# Designing a minibinder for a bacterial ferredoxin

The target is a non-heme iron oxygenase ferredoxin subunit from Betaproteobacteria, or possibly one domain of it.

Target sequence: MNTNWTDLMPLTDSFEGEVVRVELANKNLAIYQINGKVYCTDNQCTHGNALLSDGVIDGYEIECPFHQGRFDIRDGRVMCDPAEKALKSYPILIKEDRIWVDLN

Starting binder: MFEPRSLDEEFARVKHAFLQGKGYDVVLFREGGYYYIRFLEPISREEYRRIKREFRDFYRPYERLMEALAAQ

Predicted complex (target, then binder):
């Protein structure tokens, strides 16, 4: 399978238990670090009109700040109401102290 | 830079007031259909992480109360 990796950010700008926003020309991404691993989803909450990077992480879940929908950070699946649509999640590669993403 | 963004005006206004009440120097503005809150003084990642949890804890019961009042 052909995969085009996009260089997002230095690994050192991602911190355990935090979520950061990365804005590309046509994508707004959320980058999380949990238990030493980095994950990536779309940053726009699928239920509300708010960004997940402005929300709270509890374990492997991200809570949308607007209506408290929760999603699993690892695969984007819905964990509770009022969220109904999963987040798109993206593969991550750590190479040369940088975070890369597959946006296909 | 920590700059919360929302499409919902009431949510943005409530969050802005909450942050002002906590003593943060913040500006609420609208751009491109979105409402933004900008911190006028730098804020650390640890402090932003903490205030996100404080706002979540405030907003959950506030939202339920407002819904209950609207149903009357």
């Amino acid at each position: 399978m052909n995969t085009n990796w996009t260089d997002l950010m230095p690994l050192t700008d991602s911190f355990e238990g935090e979520v950061v926003r990365v804005e590309l020309a046509n994508k707004n991404l959320a980058i999380y670090q949990i238990n030493g691993k980095v994950y990536c989803t779309d940053n726009q909450c699928t239920h509300g009109n708010a960004l997940l990077s402005d929300g709270v992480i509890d374990g492997y879940e991200i809570e949308c700040p607007f209506h408290q929908g929760r999603f699993d950070i690892r695969d984007g699946r819905v964990m509770c109401d009022p969220a109904e649509k999963a987040l798109k999640s993206y593969p991550i590669l750590i190479k040369e102290d940088r975070i890369w993403v597959d946006l296909n | 830079m920590f700059e919360p963004r929302s499409l919902d005006e009431e949510f943005a206004r409530v969050k802005h007031a909450f942050l002002q009440g906590k003593g943060y120097d913040v500006v609420l503005f609208r751009e491109g259909g979105y409402y933004y809150i900008r911190f006028l003084e730098p804020i650390s990642r640890e402090e932003y992480r903490r205030i996100k949890r404080e706002f979540r804890d405030f907003y959950r019961p506030y939202e339920r109360l407002m819904e209950a009042l609207a149903a009357q």

All structures and outcomes here are computed predictions, not measurements.

## Trial 1

Binder R5 touches target L51 and D54, S6 grazes target N49, V27 has no steady partner, and E63 hydrogen-bonds to target H67. What does R5→Q + S6→M + V27→I + E63→Q do?

Predicted binding improves, and this design becomes the baseline for further swaps. Q5 hydrogen-bonds to target R21, E23 and N28, while Q63 loses the bond to target H67. An amide both donates and accepts hydrogen bonds, which may suit Q5's mixed-charge surroundings, though no swap is isolated.

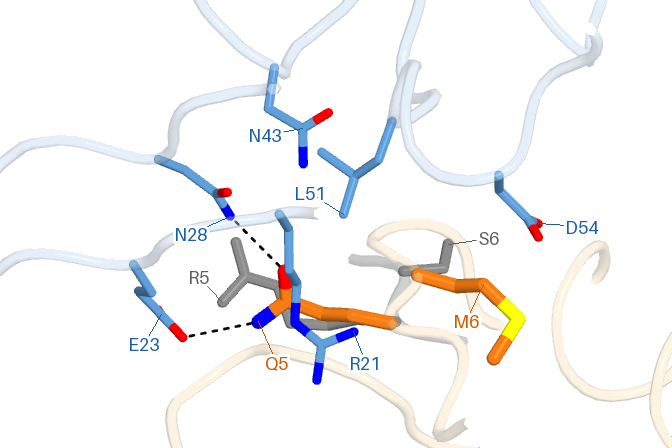
R5→Q + S6→M near target R21, E23, N28 and L51, with the old binder overlaid on the new pose (old side chains gray, new orange, target blue). Only one of the repeated predictions is pictured each time, with dashes for its possible hydrogen bonds; the text counts only contacts that most of the models share.

## Trial 2

Binder D8 and F11 lie against target F66, Y34 meets target N28 and L51, and Q63 brushes target H67. How does D8→Q + F11→K + Y34→T + Q63→V fare?

It comes out far behind in the prediction, with no reliable placement on the target. Putting a charged lysine against nonpolar target P65 and F66 is one plausible cause.

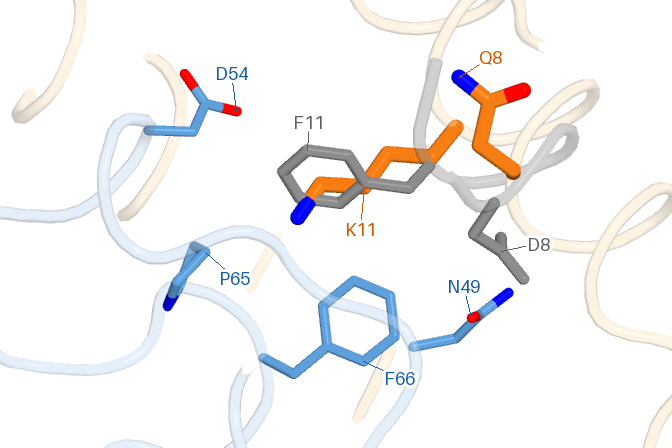
F11→K + D8→Q, overlaid on the earlier pose beside target P65 and F66.

## Trial 3

What follows from L7→E + K15→F + Y34→F + Q63→E? Binder L7 and Y34 share target L51, K15 pairs with target D54, and Q63 skims target H67.

Predicted binding is greatly reduced, and the pose is uncertain. Charging a packing residue, removing a salt bridge and deleting the tyrosine hydroxyl could each contribute.

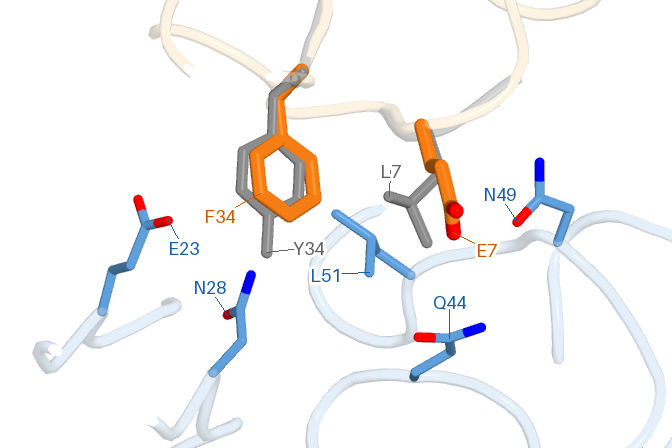
L7→E + Y34→F, overlaid on the earlier pose near target N28, Q44 and L51.

## Trial 4

Binder R49 and R56 form salt bridges with target E18 and E63, respectively. What happens when R49→N + R56→Q makes both neutral?

Predicted binding is essentially unchanged, so the baseline stays. N49 hydrogen-bonds to target E18, and Q56 to the backbone of target P65. These bonds may compensate for the lost charge pairs.

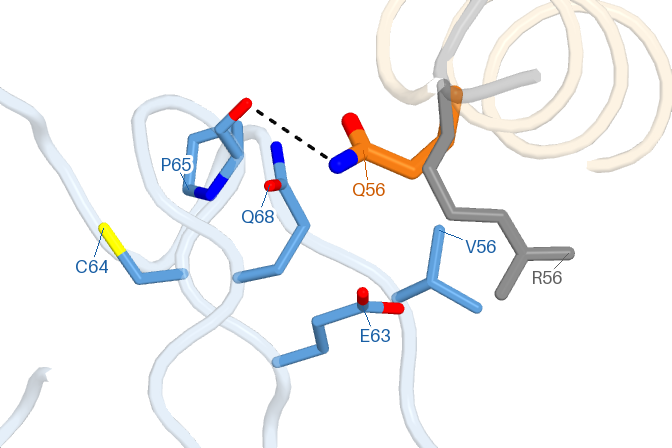
R56→Q among target V56, E63 and P65.

## Trial 5

Binder Q5 bonds to target R21, E23 and N28, while R56 rests on target V56 and E63. Where does Q5→M + R56→M lead?

This design is predicted to bind worse. Both methionines pack against the target, but the polar bonds disappear. Since glutamine at binder position 56 is tolerated in trial 4, missing hydrogen bonds seem a likelier cause than missing charge.

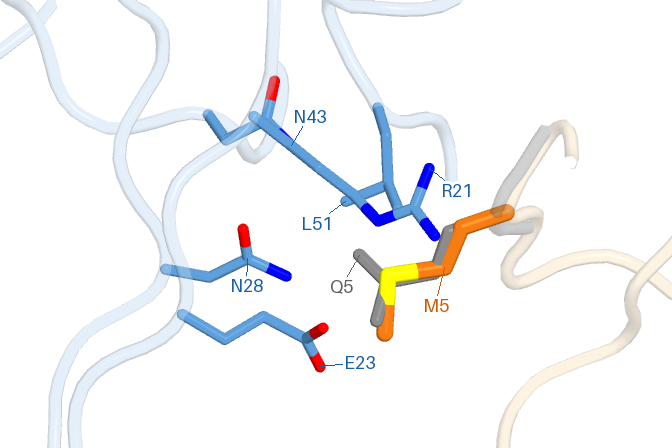
Q5→M facing target R21, E23 and N28.

## Trial 6

Binder H16 and G21 sit in the first helix, without steady target contact. What is the effect of H16→F + G21→E?

The pair comes out ahead in the prediction and joins the baseline. Neither new residue steadily touches the target, so contacts do not explain the gain. Replacing flexible glycine might stabilize the helix.

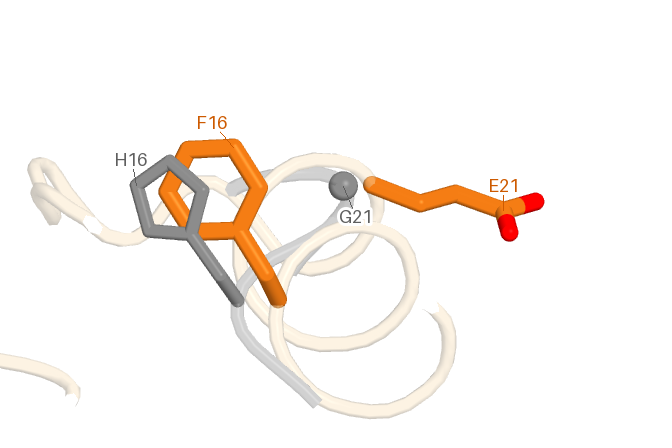
H16→F + G21→E, with no target residue near enough to draw.

## Trial 7

How does the design respond to D8→L + E67→N? Binder D8, in a loop, leans on target F66, and E67 just reaches target H67.

Predicted binding falls sharply. L8 still meets target F66 and adds N49, but binder E3 and Q5 lose their bonds to target R21 and E23. The loop change may displace the neighboring strand.

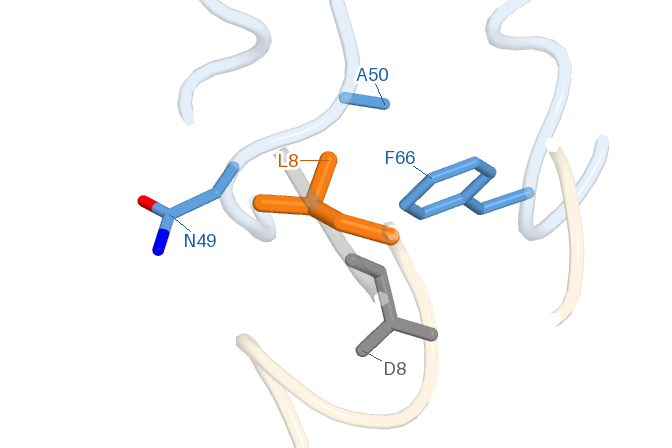
D8→L beside target N49 and F66.

## Trial 8

Binder R45 and R49 both form salt bridges with target E18, and R45 also touches target F15. What comes of R45→N + R49→K?

Predicted binding is reduced. N45 keeps contact with target F15 and K49 with target E18, but neither forms a salt bridge. Binder K52 picks one up with target E18, apparently too little to replace the arginines.

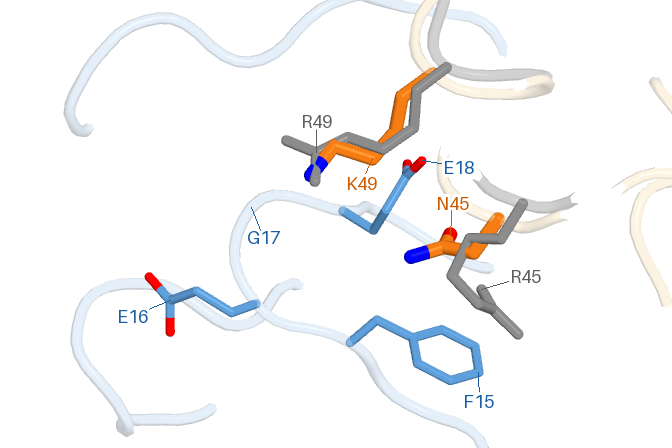
R45→N + R49→K near target F15 and E18.

## Trial 9

Binder K52 hydrogen-bonds to the backbone of target S53 and G55, while R45 meets target F15 and E18. What about R45→N + K52→P?

The variant is predicted to bind far worse and finds no dependable pose. N45 also appears in the milder loss of trial 8, so suspicion falls on proline, which disrupts helices and lacks lysine's hydrogen-bonding tip.

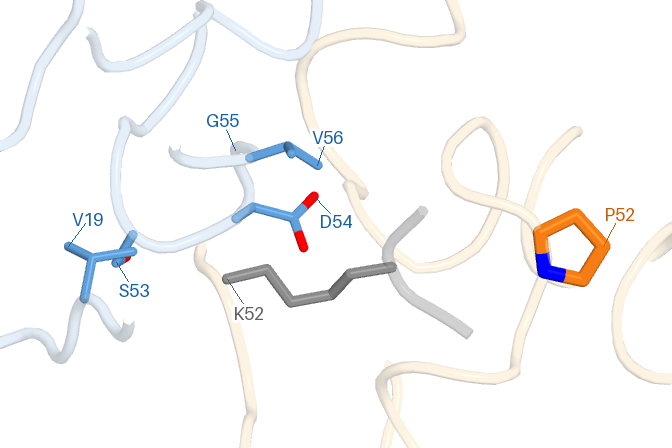
K52→P, overlaid on the earlier pose at target S53, D54 and G55.

## Trial 10

Binder R45 pairs with target E18, and R53 touches target V56 and bonds to the backbone of target I57. How does R45→H + R53→L compare?

It lands far behind the baseline in the prediction. H45 hydrogen-bonds to target E18 and L53 still touches target V56, but the pose shifts and binder E3 and Q5 lose bonds. The arginines' long polar reach may help align the binder.

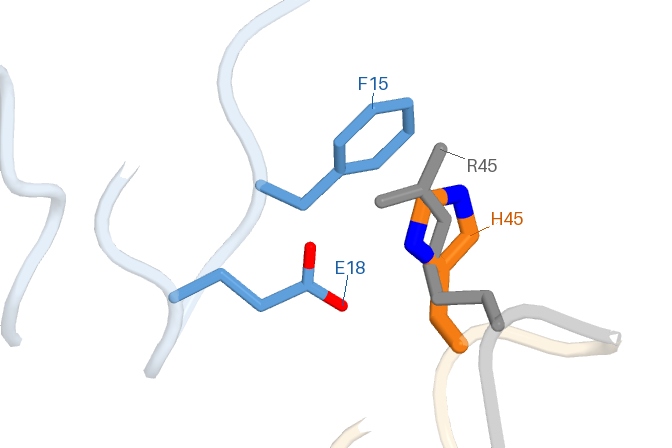
R45→H beside target F15 and E18.

## Trial 11

What does L7→D + F11→M + R53→V + R60→Y bring? In order, the old residues touch target L51, F66, V56 and E63, among others.

Predicted binding is much reduced. D7 hydrogen-bonds to target Q44 but leaves target L51. The other three retain some packing, though the bond to target I57 and binder R60's salt bridge vanish. Several losses probably add up.

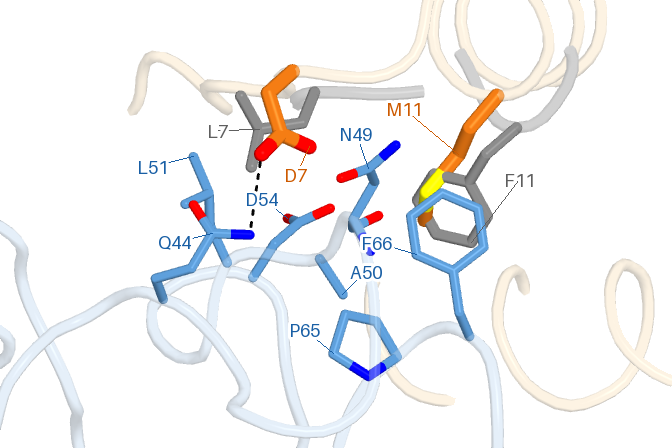
L7→D + F11→M near target Q44, L51 and F66.

## Trial 12

Binder Q5 lies against target R21, D8 against target F66 and R53 against target V56, while E67 grazes target H67. What results from Q5→R + D8→N + R53→K + E67→I?

The binder is predicted to bind far worse, and in a different pose. R5 now pairs with target E61, and K53 has no steady partner. Such a rearrangement makes it hard to blame any one swap.

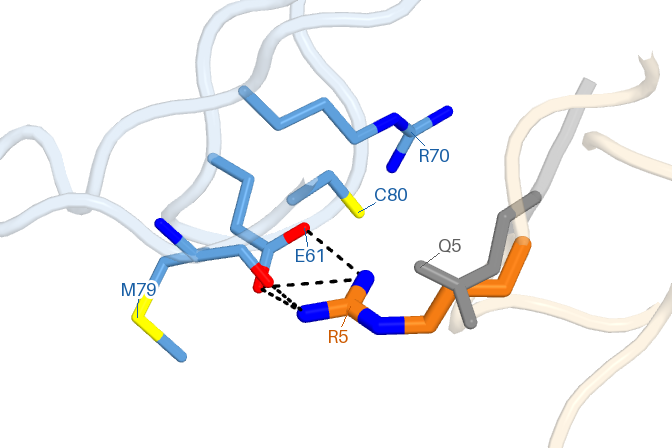
Q5→R near target E61, R70 and C80, with the old binder overlaid on the new pose.

## Trial 13

Binder E3 bonds through its backbone to target R21, and R53 contacts target V56 and I57. How does E3→Q + R53→D turn out?

It trails far behind in the prediction, with no trustworthy pose. Short, negative aspartate may be unable to replace arginine against this acidic target, though Q3 could also matter.

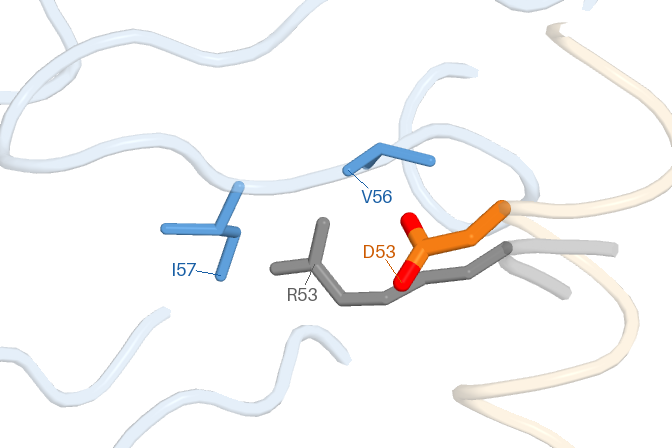
R53→D with target V56 and I57.

## Trial 14

Binder Q5 bonds to target E23 and N28, and L7 nestles against target Q44, N49 and L51. What if the swaps are Q5→R + L7→D?

Predicted binding drops steeply. R5 keeps only target L51, D7 keeps only target N49, and binder K15 and Y34 lose their contacts too. This suggests that the contacts around target L51 depend on one another.

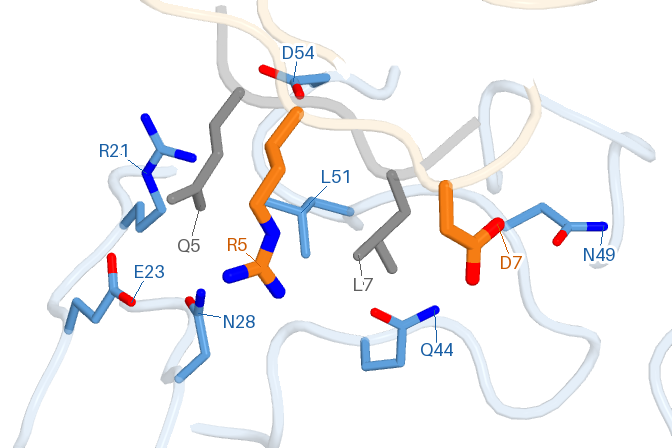
Q5→R + L7→D around target R21, N49 and L51.

## Trial 15

Binder F11 covers target P65 and F66, whereas Y48 only brushes target D54. What does F11→I + Y48→D change?

The result is far worse predicted binding. I11 retains only target F66, and binder K52 loses its bond to target G55. Isoleucine may be too small to replace the ring, and D48 may repel target D54.

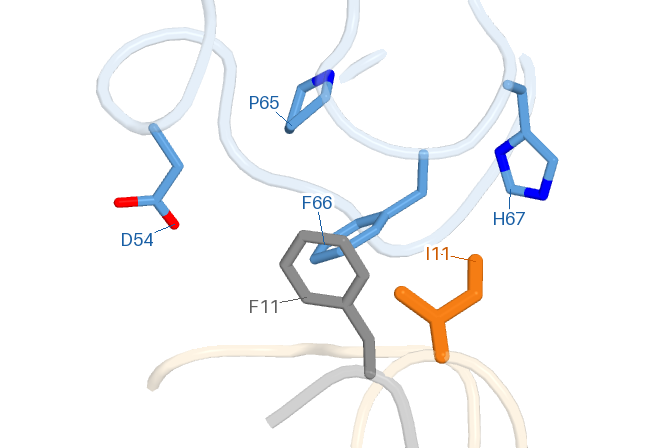
F11→I beside target P65 and F66.

## Trial 16

Binder L7 and D8 touch target L51 and F66, respectively, while R49 and R60 pair with target E18 and E63. Where does L7→N + D8→Y + R49→Q + R60→T leave the design?

It ends up far behind in the prediction. Y8 spreads over target N49, A50 and F66, but N7 hardly reaches the target and both salt bridges go. The tyrosine's contacts seemingly cannot offset those losses.

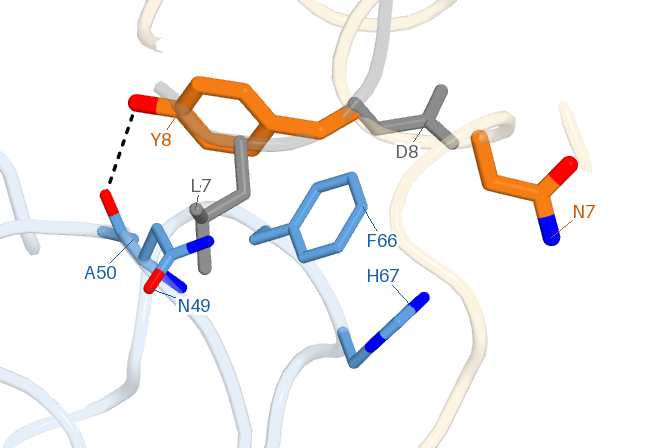
D8→Y + L7→N near target N49, A50 and F66, with the old binder overlaid on the new pose.

## Trial 17

Binder Q5 and Y34 both hydrogen-bond to target N28 and touch target L51. How does Q5→R + Y34→F perform?

Predicted binding is greatly reduced. Both bonds to target N28 disappear, F34 loses steady contact, and binder L7 slips off target Q44 and L51. The resemblance to trial 14 points toward R5, perhaps repelled by target R21, though the missing hydroxyl may contribute.

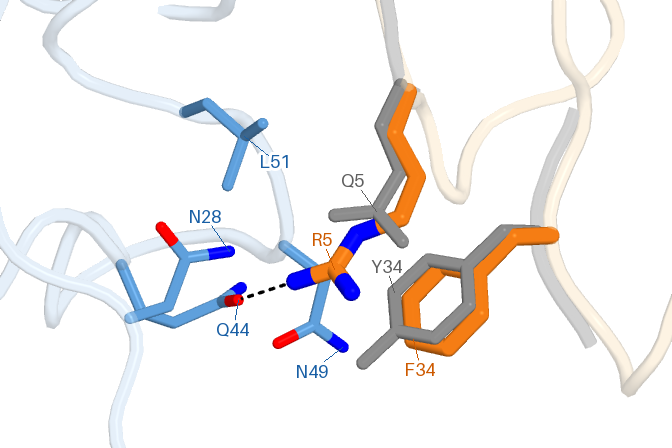
Q5→R + Y34→F near target N28 and L51, with the old binder overlaid on the new pose.

## Trial 18

Binder P4 lightly touches target R21 and D54, and Y59 rests on target F66. What happens with P4→M + Y59→W?

The design is predicted to bind better and becomes the baseline. M4 remains marginal, while W59 keeps the packing and hydrogen-bonds to the backbone of target F66, presumably through its ring NH. Binder E3 also gains a salt bridge with target R21, so either swap could be responsible.

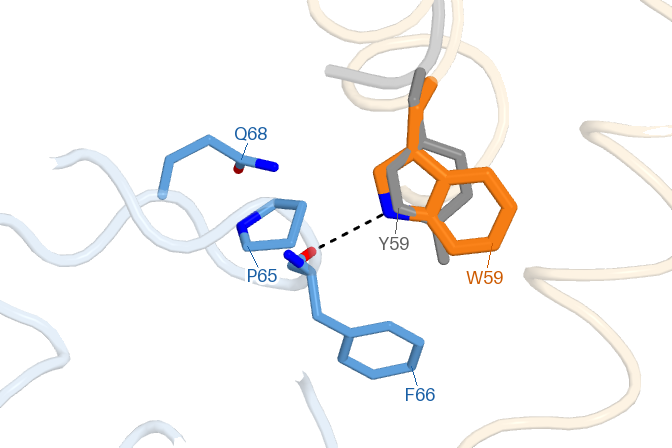
Y59→W beside target P65, F66 and Q68.

## What the predictions favor

The best design comes from trial 18 and is predicted to bind far better than the start. It carries P4→M + R5→Q + S6→M + H16→F + G21→E + V27→I + Y59→W + E63→Q.

Final binder: MFEMQMLDEEFARVKFAFLQEKGYDVILFREGGYYYIRFLEPISREEYRRIKREFRDFWRPYQRLMEALAAQ

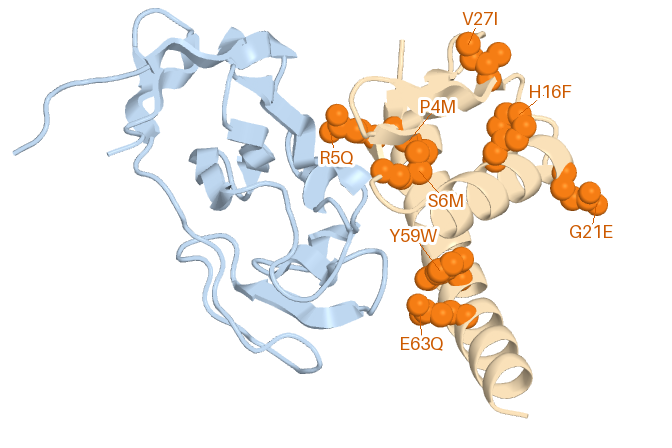
The final complex, with the target pale blue, the binder pale orange and changed side chains as orange spheres.

Around target L51, the predictions favor nonpolar packing edged with neutral hydrogen-bonding groups: binder L7 packs, Q5 bonds to target E23 and N28, and Y34 to target N28. At target P65 and F66, they favor large rings, binder F11 and W59, with D8 alongside.

Toward the target's acidic surface, they favor long, positive side chains: binder R45 and R49 at target E18, K15 at target D54, K52 at the backbone of target S53 and G55, and R53 at target V56. Amides at binder positions 49 and 56 are tolerated together.

They disfavor arginine at binder position 5, polar replacements for L7, loss of the F11 ring or Y34 hydroxyl, proline at 52, and shorter residues at 45 and 53. Because every trial combines swaps, each of these preferences remains an inference.